The target was a response regulator from Sphingomonadales, possibly a single domain of the protein. Its site combined helical surfaces, bearing small hydrophobic side chains, with neighbouring loops rich in aspartate. The binder was a nanobody.

Target sequence: MTRVFIVEDEFLIAMEMESVVRDLGHECVGTADDLETALSRASAEIDVALVDVNLADGATGPVVGARLAQEFGAEVIFVTANPAQLGDGVDGALGAVEKPVSLTILKDVLNYLMAVRRGENPSPPEQLRLFDQS

Starting nanobody sequence: EVQLVESGGGLVQAGGSLRLSCAASGFSFSDAQSDWYRQAPGKQRVVVASIMIDGSTNYSNSVKGRFTISRDNAKNTVYLQMNSLKPEDTAVYYCAALFLDEASRVLKLYWGQGTQVTVSS

A model of the two together, with the target as the first chain:
């Protein structure tokens, strides 16, 4: 079971993501729609964070992702319609998937992350752009 | 070398005002999202104000109407004007900036060292 935190300001999209996470046998430990709420609800229990770049308070997703990775130990995947806003990546974050995101893509991403956390060397899903962190 | 240096903290009576400054070197605030955070003793560091690249601003509910974030691109400085200060505002205040780091070519979040604000009742 993976504990997933969802940072997304569009209510229906957040509900769909939460439903997919639960249908895959994972736990949604919370949702947030902006920087302040994301940080107030974050905890060390988060295994994976799914973070949109554009939130209710503007394009604060990259700051959310950086902080969740660096301060809470979360594996951060951005899920966004505007991946250009991430440049070549965000320090500490793992990667990005471009919206729209299907059930199959989310499943493949979460299964990939679980395999990596087990110390396996899985092939990343084609839709997942891994950031090159040196 | 990237640096963020906060100044302007100190001891102030409740109801008073302070202006914090965050001077940057090694990047331009015009290319960054900038935030002010605070950390009270024993608490997590929380965001109080943000200014985006396009100049739009956001505030936490606890400071809205009392604090104003602003940016002076010519001086490469971000400010936090804090009015109507309360003892609950006592904290170390940190400036942070997210921008594309030239050397690593990824977005990096940089922090200042913090400045103490103490509001006496």

All structures and changes in binding were computed, and none was measured in the laboratory. Residues were numbered sequentially along each chain, not by an antibody scheme.

In the starting model, the binder's CDR3 ran along the target loop from Asp88 to Asp91 and covered the helix carrying Pro62, Val63, Ala66 and Arg67. CDR1 and CDR2 met the target around Thr60. From the binder's framework, Tyr37 and Trp111 rested on target Arg67, and Val47 on target Leu35 and Glu36.

## Round 1: position 106

The mutation p.Val106Ser replaced a CDR3 valine lying against target Asp88, Gly89 and Asp91. The result was probably a worse binder. Serine only grazed those residues, and binder Tyr37 lost contact with target Arg67, suggesting that a small polar side chain supported the interface poorly.

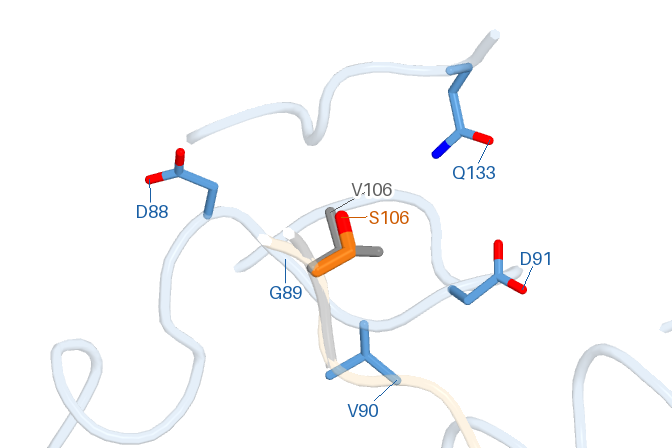
Close-up of p.Val106Ser with target Asp88, Gly89 and Asp91, showing the old side chain in gray, the new in orange and the target in blue. Only one of the repeated predictions is pictured each time, with dashes for its possible hydrogen bonds; the text counts only contacts that most of the models share.

## Round 2: position 107

Next, p.Leu107Trp enlarged a CDR3 residue that touched target Pro62, Leu86 and Val90 and paired, backbone to backbone, with Gly89 and Asp91. This variant outperformed the start in predicted binding and was carried forward. Tryptophan left Pro62 but kept the pairing and hydrogen-bonded to the backbone of target Gln85, plausibly explaining the gain.

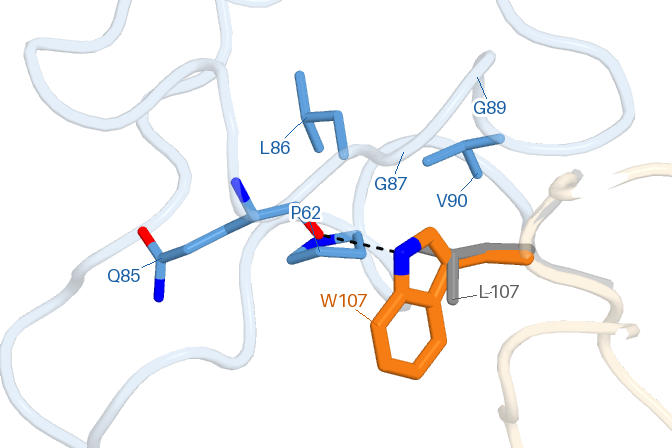
The mutation p.Leu107Trp with target Gln85, Leu86 and Val90.

## Round 3: positions 98, 100 and 109

In CDR3, p.Leu98Asn, p.Leu100Thr and p.Leu109Lys replaced leucines that respectively covered target Pro62 and Val63, brushed Gly87, and lay on Ala66 and Arg67. Swapping them in left a far weaker predicted binder. No reliable pose emerged, although polar groups would probably suit this helical patch poorly, particularly lysine beside target Arg67.

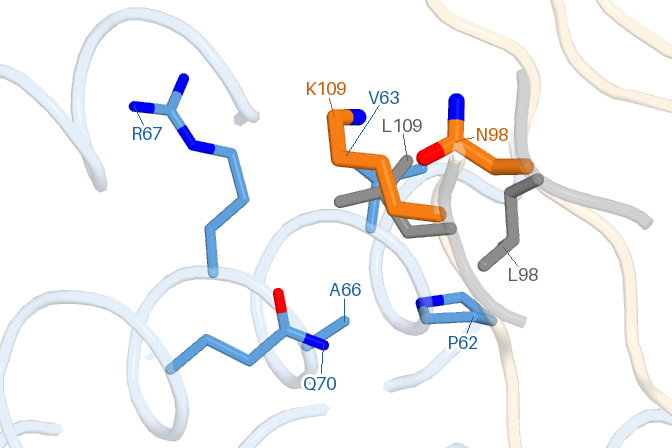
The mutations p.Leu109Lys and p.Leu98Asn, superimposed on the earlier pose, with target Pro62, Val63, Ala66 and Arg67.

## Round 4: position 106

With p.Val106Tyr, an aromatic ring replaced the valine, which now touched target Asp88, Val90 and Asp91. Against the target, this made for a far worse binder in the model. Tyrosine reached target Phe131 and hydrogen-bonded to the backbones of Asp132 and Gln133. These added contacts did not explain the decline.

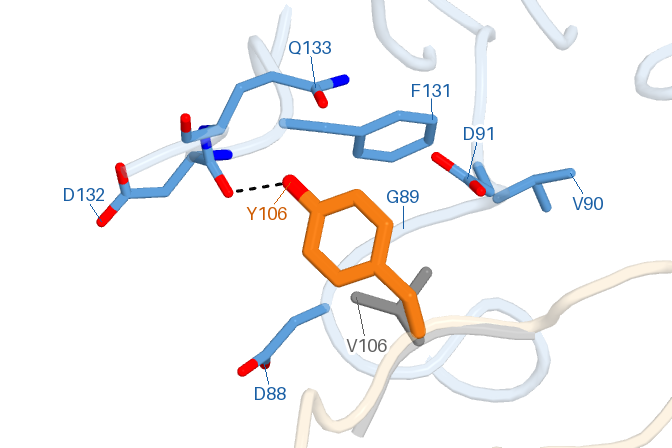
The mutation p.Val106Tyr with target Asp88, Phe131, Asp132 and Gln133.

## Round 5: positions 52, 98 and 107

This round combined p.Met52Ile, at CDR2's contact with target Thr60, p.Leu98Asn, over Pro62 and Val63, and p.Trp107Ala, beside Gln85, Leu86 and Val90. With these included, the binder was expected to fall far short of the best design so far. Its placement was uncertain, perhaps because nonpolar surface had been stripped from both helix and loop contacts.

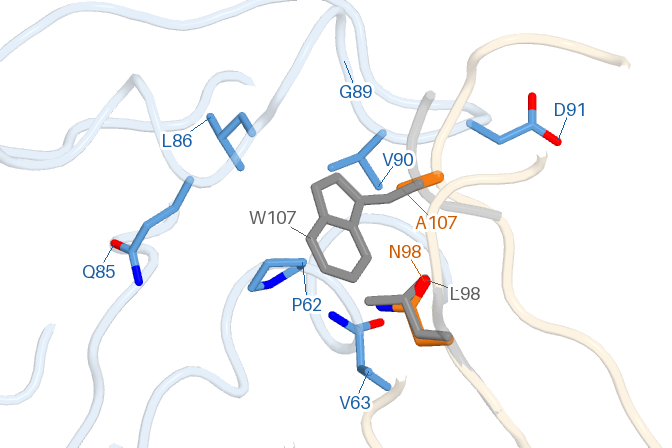
The mutations p.Trp107Ala and p.Leu98Asn, superimposed on the earlier pose, with target Pro62, Val63, Leu86 and Val90.

## Round 6: positions 104, 105 and 106

The CDR3 mutations p.Ser104Thr, p.Arg105Asn and p.Val106Arg replaced a serine grazing target Asp88, an arginine salt-bridged to it, and the valine on the same target loop. The combination was probably a worse binder. Asparagine hydrogen-bonded to Asp88, while the new arginine salt-bridged to target Asp91. These gains apparently failed to offset losing the original bridge or the valine.

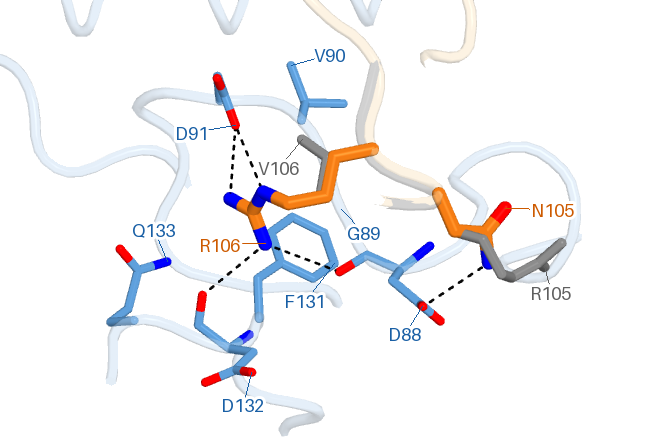
The mutations p.Val106Arg and p.Arg105Asn with target Asp88, Asp91 and Asp132.

## Round 7: positions 98, 105 and 106

Together, p.Leu98Trp, p.Arg105Lys and p.Val106Tyr altered the contact with target Pro62 and Val63, the bridge to Asp88, and the packing around Val90. This variant greatly underperformed the best design so far in predicted binding. It could not be placed reliably. The tyrosine had already been unfavourable alone, so the other mutations could not be judged.

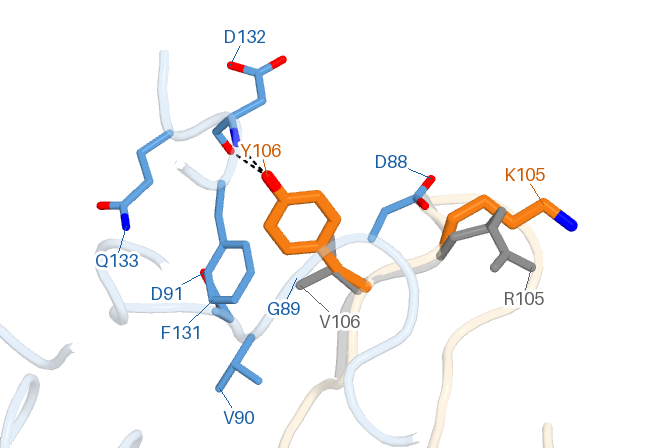
The mutations p.Val106Tyr and p.Arg105Lys with target Asp88, Val90 and Asp91.

## Round 8: positions 58, 104 and 105

Here p.Asn58Glu replaced a CDR2 residue hydrogen-bonded to the backbone of target Asp57, while p.Ser104Asp and p.Arg105Met changed the neighbours of target Asp88. With these swapped in, modelled binding ended up far weaker. The Asp57 hydrogen bond and Asp88 salt bridge disappeared, and the added carboxylates were probably repelled by those aspartates.

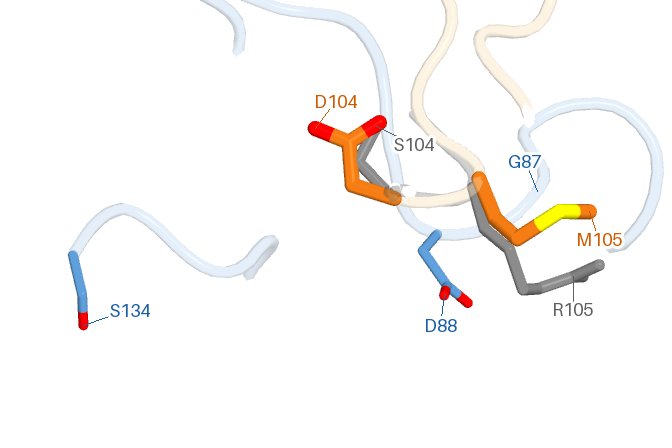
The mutations p.Arg105Met and p.Ser104Asp with target Gly87, Asp88 and Ser134.

## Round 9: position 104

The mutation p.Ser104Tyr enlarged a residue that only skimmed target Asp88. It made for a far worse predicted binder. Tyrosine found no stable partner, binder Val106 lost target Val90, and binder Lys108 gained a salt bridge to target Asp91. CDR3 may have shifted, but the contacts offered no clear cause.

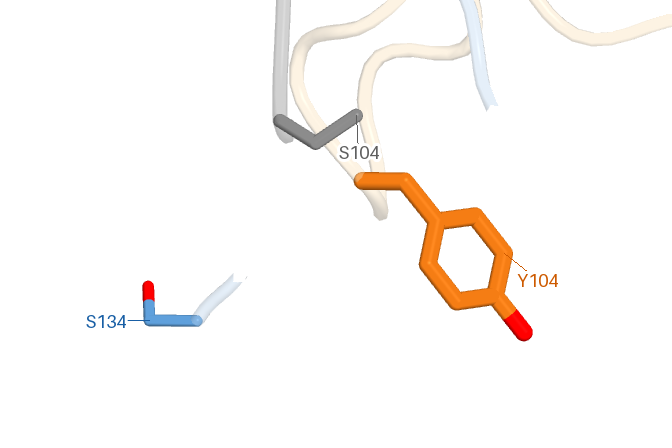
The mutation p.Ser104Tyr with target Ser134.

## Round 10: position 109

With p.Leu109His, the leucine on target Ala66 and Arg67 was changed alone. As long as histidine was present, the binder was predicted to lag far behind the best design so far. No dependable pose was obtained, suggesting that this helical contact needed an aliphatic side chain rather than a polar ring.

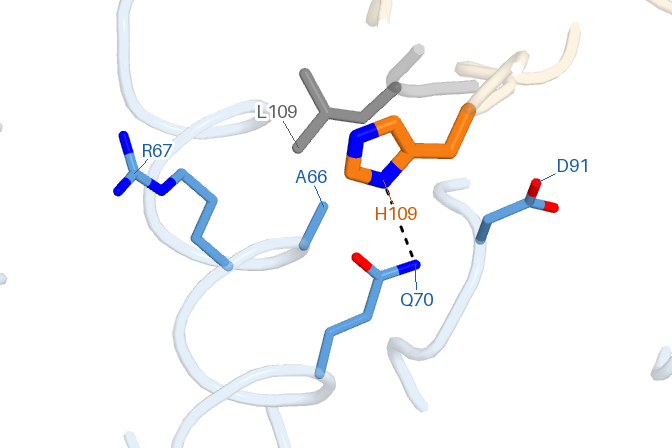
The mutation p.Leu109His with target Ala66, Arg67 and Gln70.

## Round 11: positions 35, 98 and 107

In CDR1, p.Asp35Thr replaced an aspartate grazing target Leu35 and Val63. It accompanied p.Leu98Ile, over target Pro62 and Val63, and p.Trp107Val, beside Gln85, Leu86 and Val90. The result was probably a better binder, and all three were carried forward. Isoleucine preserved the helix contacts, valine kept the backbone pairing without the Gln85 bond, and binder Gln33 gained a hydrogen bond to the backbone of target Ala59. Removing a charge near hydrophobic residues may have helped, although no mutation was isolated.

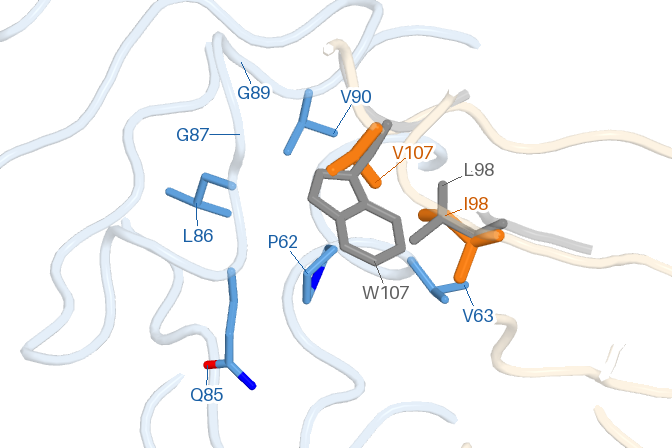
The mutations p.Trp107Val and p.Leu98Ile with target Pro62, Val63, Leu86 and Val90.

## Round 12: positions 98, 106 and 107

The mutations p.Ile98Leu, p.Val106Leu and p.Val107Gln changed residues touching, respectively, target Pro62 and Val63, Val90 and Asp91, and Leu86 and Val90. This variant outperformed the best design so far in computed binding and replaced it. Binder Leu106 spanned target Asp88, Gly89 and Asp91, while glutamine restored the hydrogen bond to the Gln85 backbone. Either could have contributed.

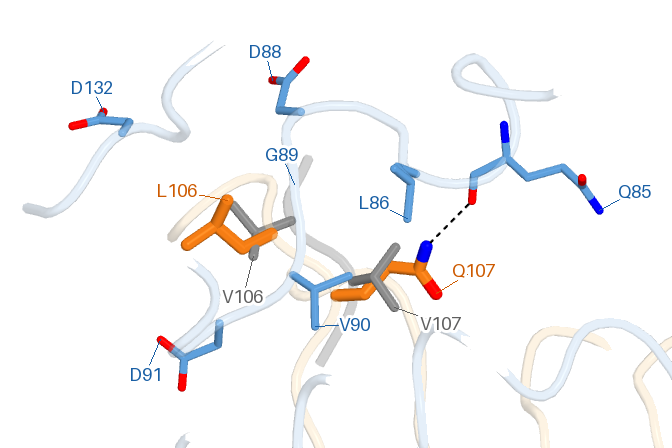
The mutations p.Val107Gln and p.Val106Leu with target Gln85, Asp88, Gly89 and Asp91.

## Round 13: positions 104, 106 and 107

Next, p.Ser104Thr, p.Leu106Arg and p.Gln107Leu replaced a serine without a stable partner, the leucine on the target's acidic loop, and the glutamine bonded to target Gln85. The swap left a weaker predicted binder. Arginine salt-bridged to target Asp91, but the Gln85 bond was lost, possibly outweighing that gain.

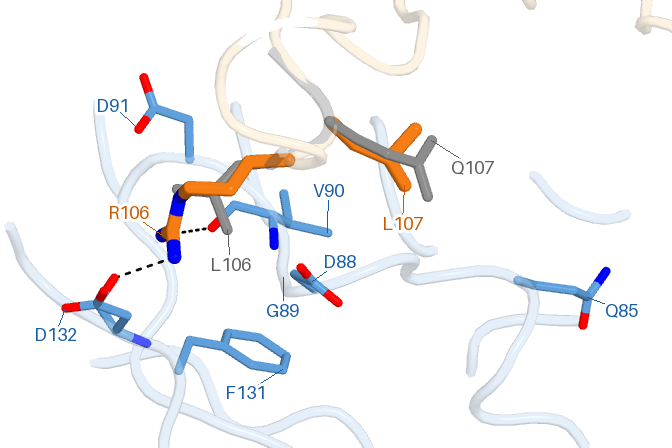
The mutations p.Gln107Leu and p.Leu106Arg with target Gln85, Val90, Asp91 and Asp132.

## Round 14: positions 58, 98 and 106

This round combined p.Asn58Ser, at target Asp57, p.Leu98Tyr, over Pro62 and Val63, and p.Leu106Glu, against Asp88, Gly89 and Asp91. Together they made for a far worse binder in the model. The pose was unresolved, but crowding at the helix and repulsion at the acidic loop were plausible causes.

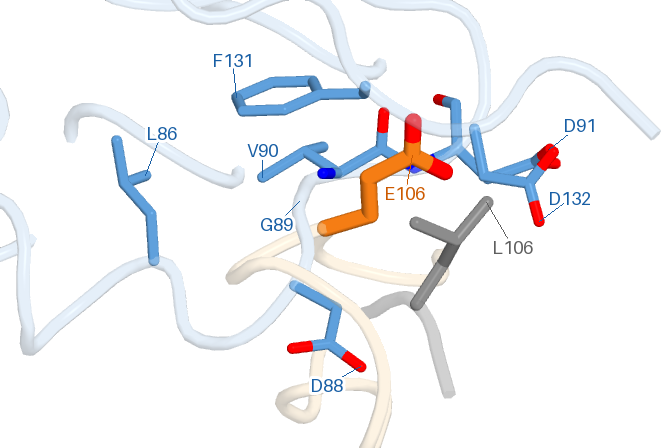
The mutation p.Leu106Glu, superimposed on the earlier pose, with target Asp88, Gly89 and Asp91.

## Round 15: position 107

With p.Gln107Trp, tryptophan replaced the glutamine that bonded to target Gln85 and touched Val90. With it included, the binder was expected to trail the best design so far by a wide margin. Backbone pairing survived, but unlike in round 2, tryptophan made no Gln85 bond, and binder Met52 lost target Ala59. Tryptophan's value seemingly depended on its surroundings and on the residue it replaced.

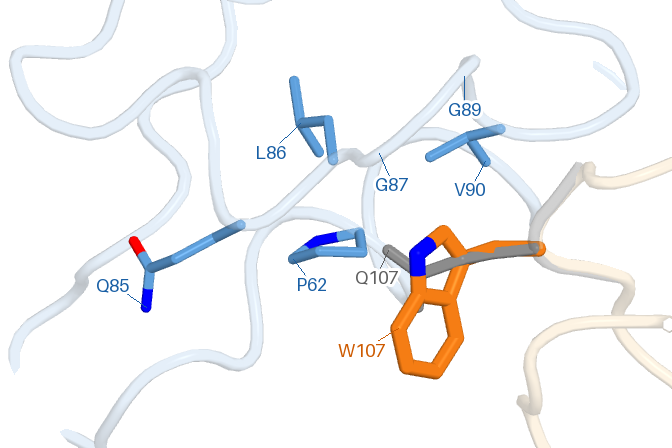
The mutation p.Gln107Trp with target Gln85, Leu86 and Val90.

## Round 16: positions 33, 58 and 107

Across the three CDRs, p.Gln33Trp, p.Asn58Tyr and p.Gln107Met removed amides hydrogen-bonded to the target backbone at Ala59, Asp57 and Gln85, respectively. The outcome was probably a far worse binder. No trustworthy pose emerged, and either the missing amides or the added bulk could have been responsible.

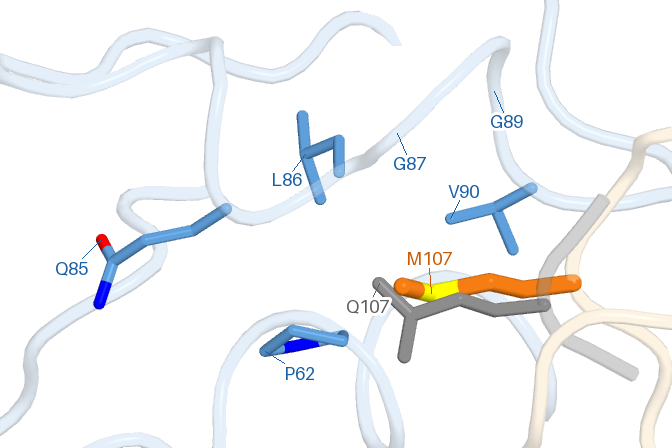
The mutation p.Gln107Met with target Gln85, Leu86 and Val90.

## Round 17: position 105

The mutation p.Arg105Gly removed a side chain that still touched target Asp88 but no longer formed a salt bridge. This variant roughly matched the best design so far in predicted binding and was not adopted. Glycine only brushed target Asp88 and Gly89, implying that arginine contributed little in this background.

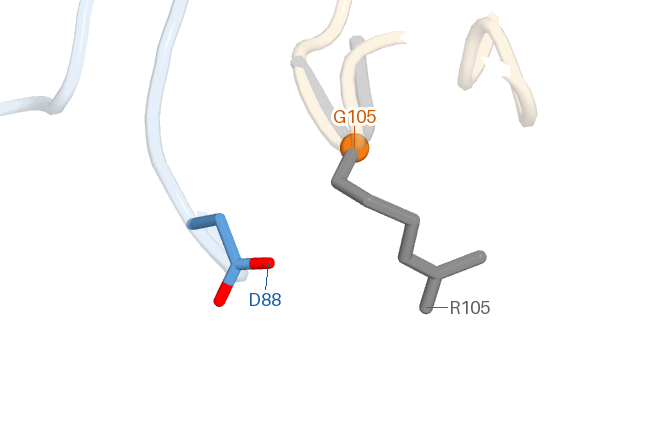
The mutation p.Arg105Gly with target Asp88.

## What the predictions favoured

The best design overall came from round 12. It differed from the start by p.Asp35Thr, p.Val106Leu and p.Leu107Gln, and was predicted to bind far better, with a confidently modelled interface.

Final nanobody sequence: EVQLVESGGGLVQAGGSLRLSCAASGFSFSDAQSTWYRQAPGKQRVVVASIMIDGSTNYSNSVKGRFTISRDNAKNTVYLQMNSLKPEDTAVYYCAALFLDEASRLQKLYWGQGTQVTVSS

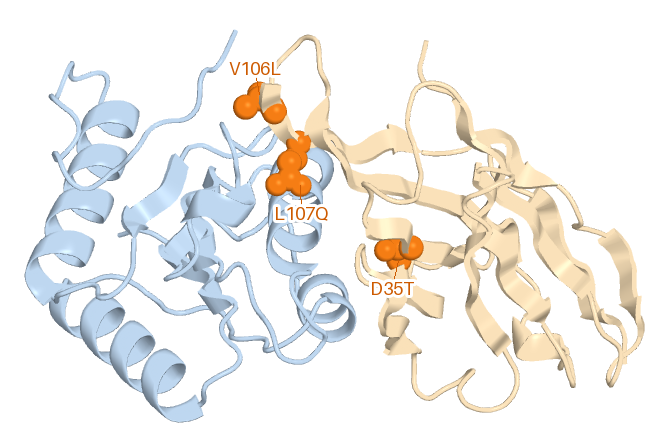
The final complex, with the target in pale blue, the binder in pale orange and side chains differing from the start as orange spheres.

On the target helix, the predictions favoured aliphatic binder residues: leucine or isoleucine at 98, and leucine at 109. Along the acidic loop, they favoured valine or leucine at binder position 106, and backbone pairing of position 107 with target Gly89 and Asp91. Several side chains supported that pairing, and the best design used glutamine, which also reached target Gln85. Binder Gln33 and Asn58 supplied further amide hydrogen bonds, position 35 was uncharged, and Met52, Tyr37, Val47 and Trp111 provided the surrounding packing. Binder Arg105 appeared dispensable in the final background.

The predictions disfavoured histidine at binder position 109, serine or tyrosine at 106, tyrosine at 104, and tryptophan in place of Gln107. Less certainly, because they appeared only in combinations, they also argued against polar or aromatic residues at 98, arginine at 106, and acidic side chains facing the target's aspartates.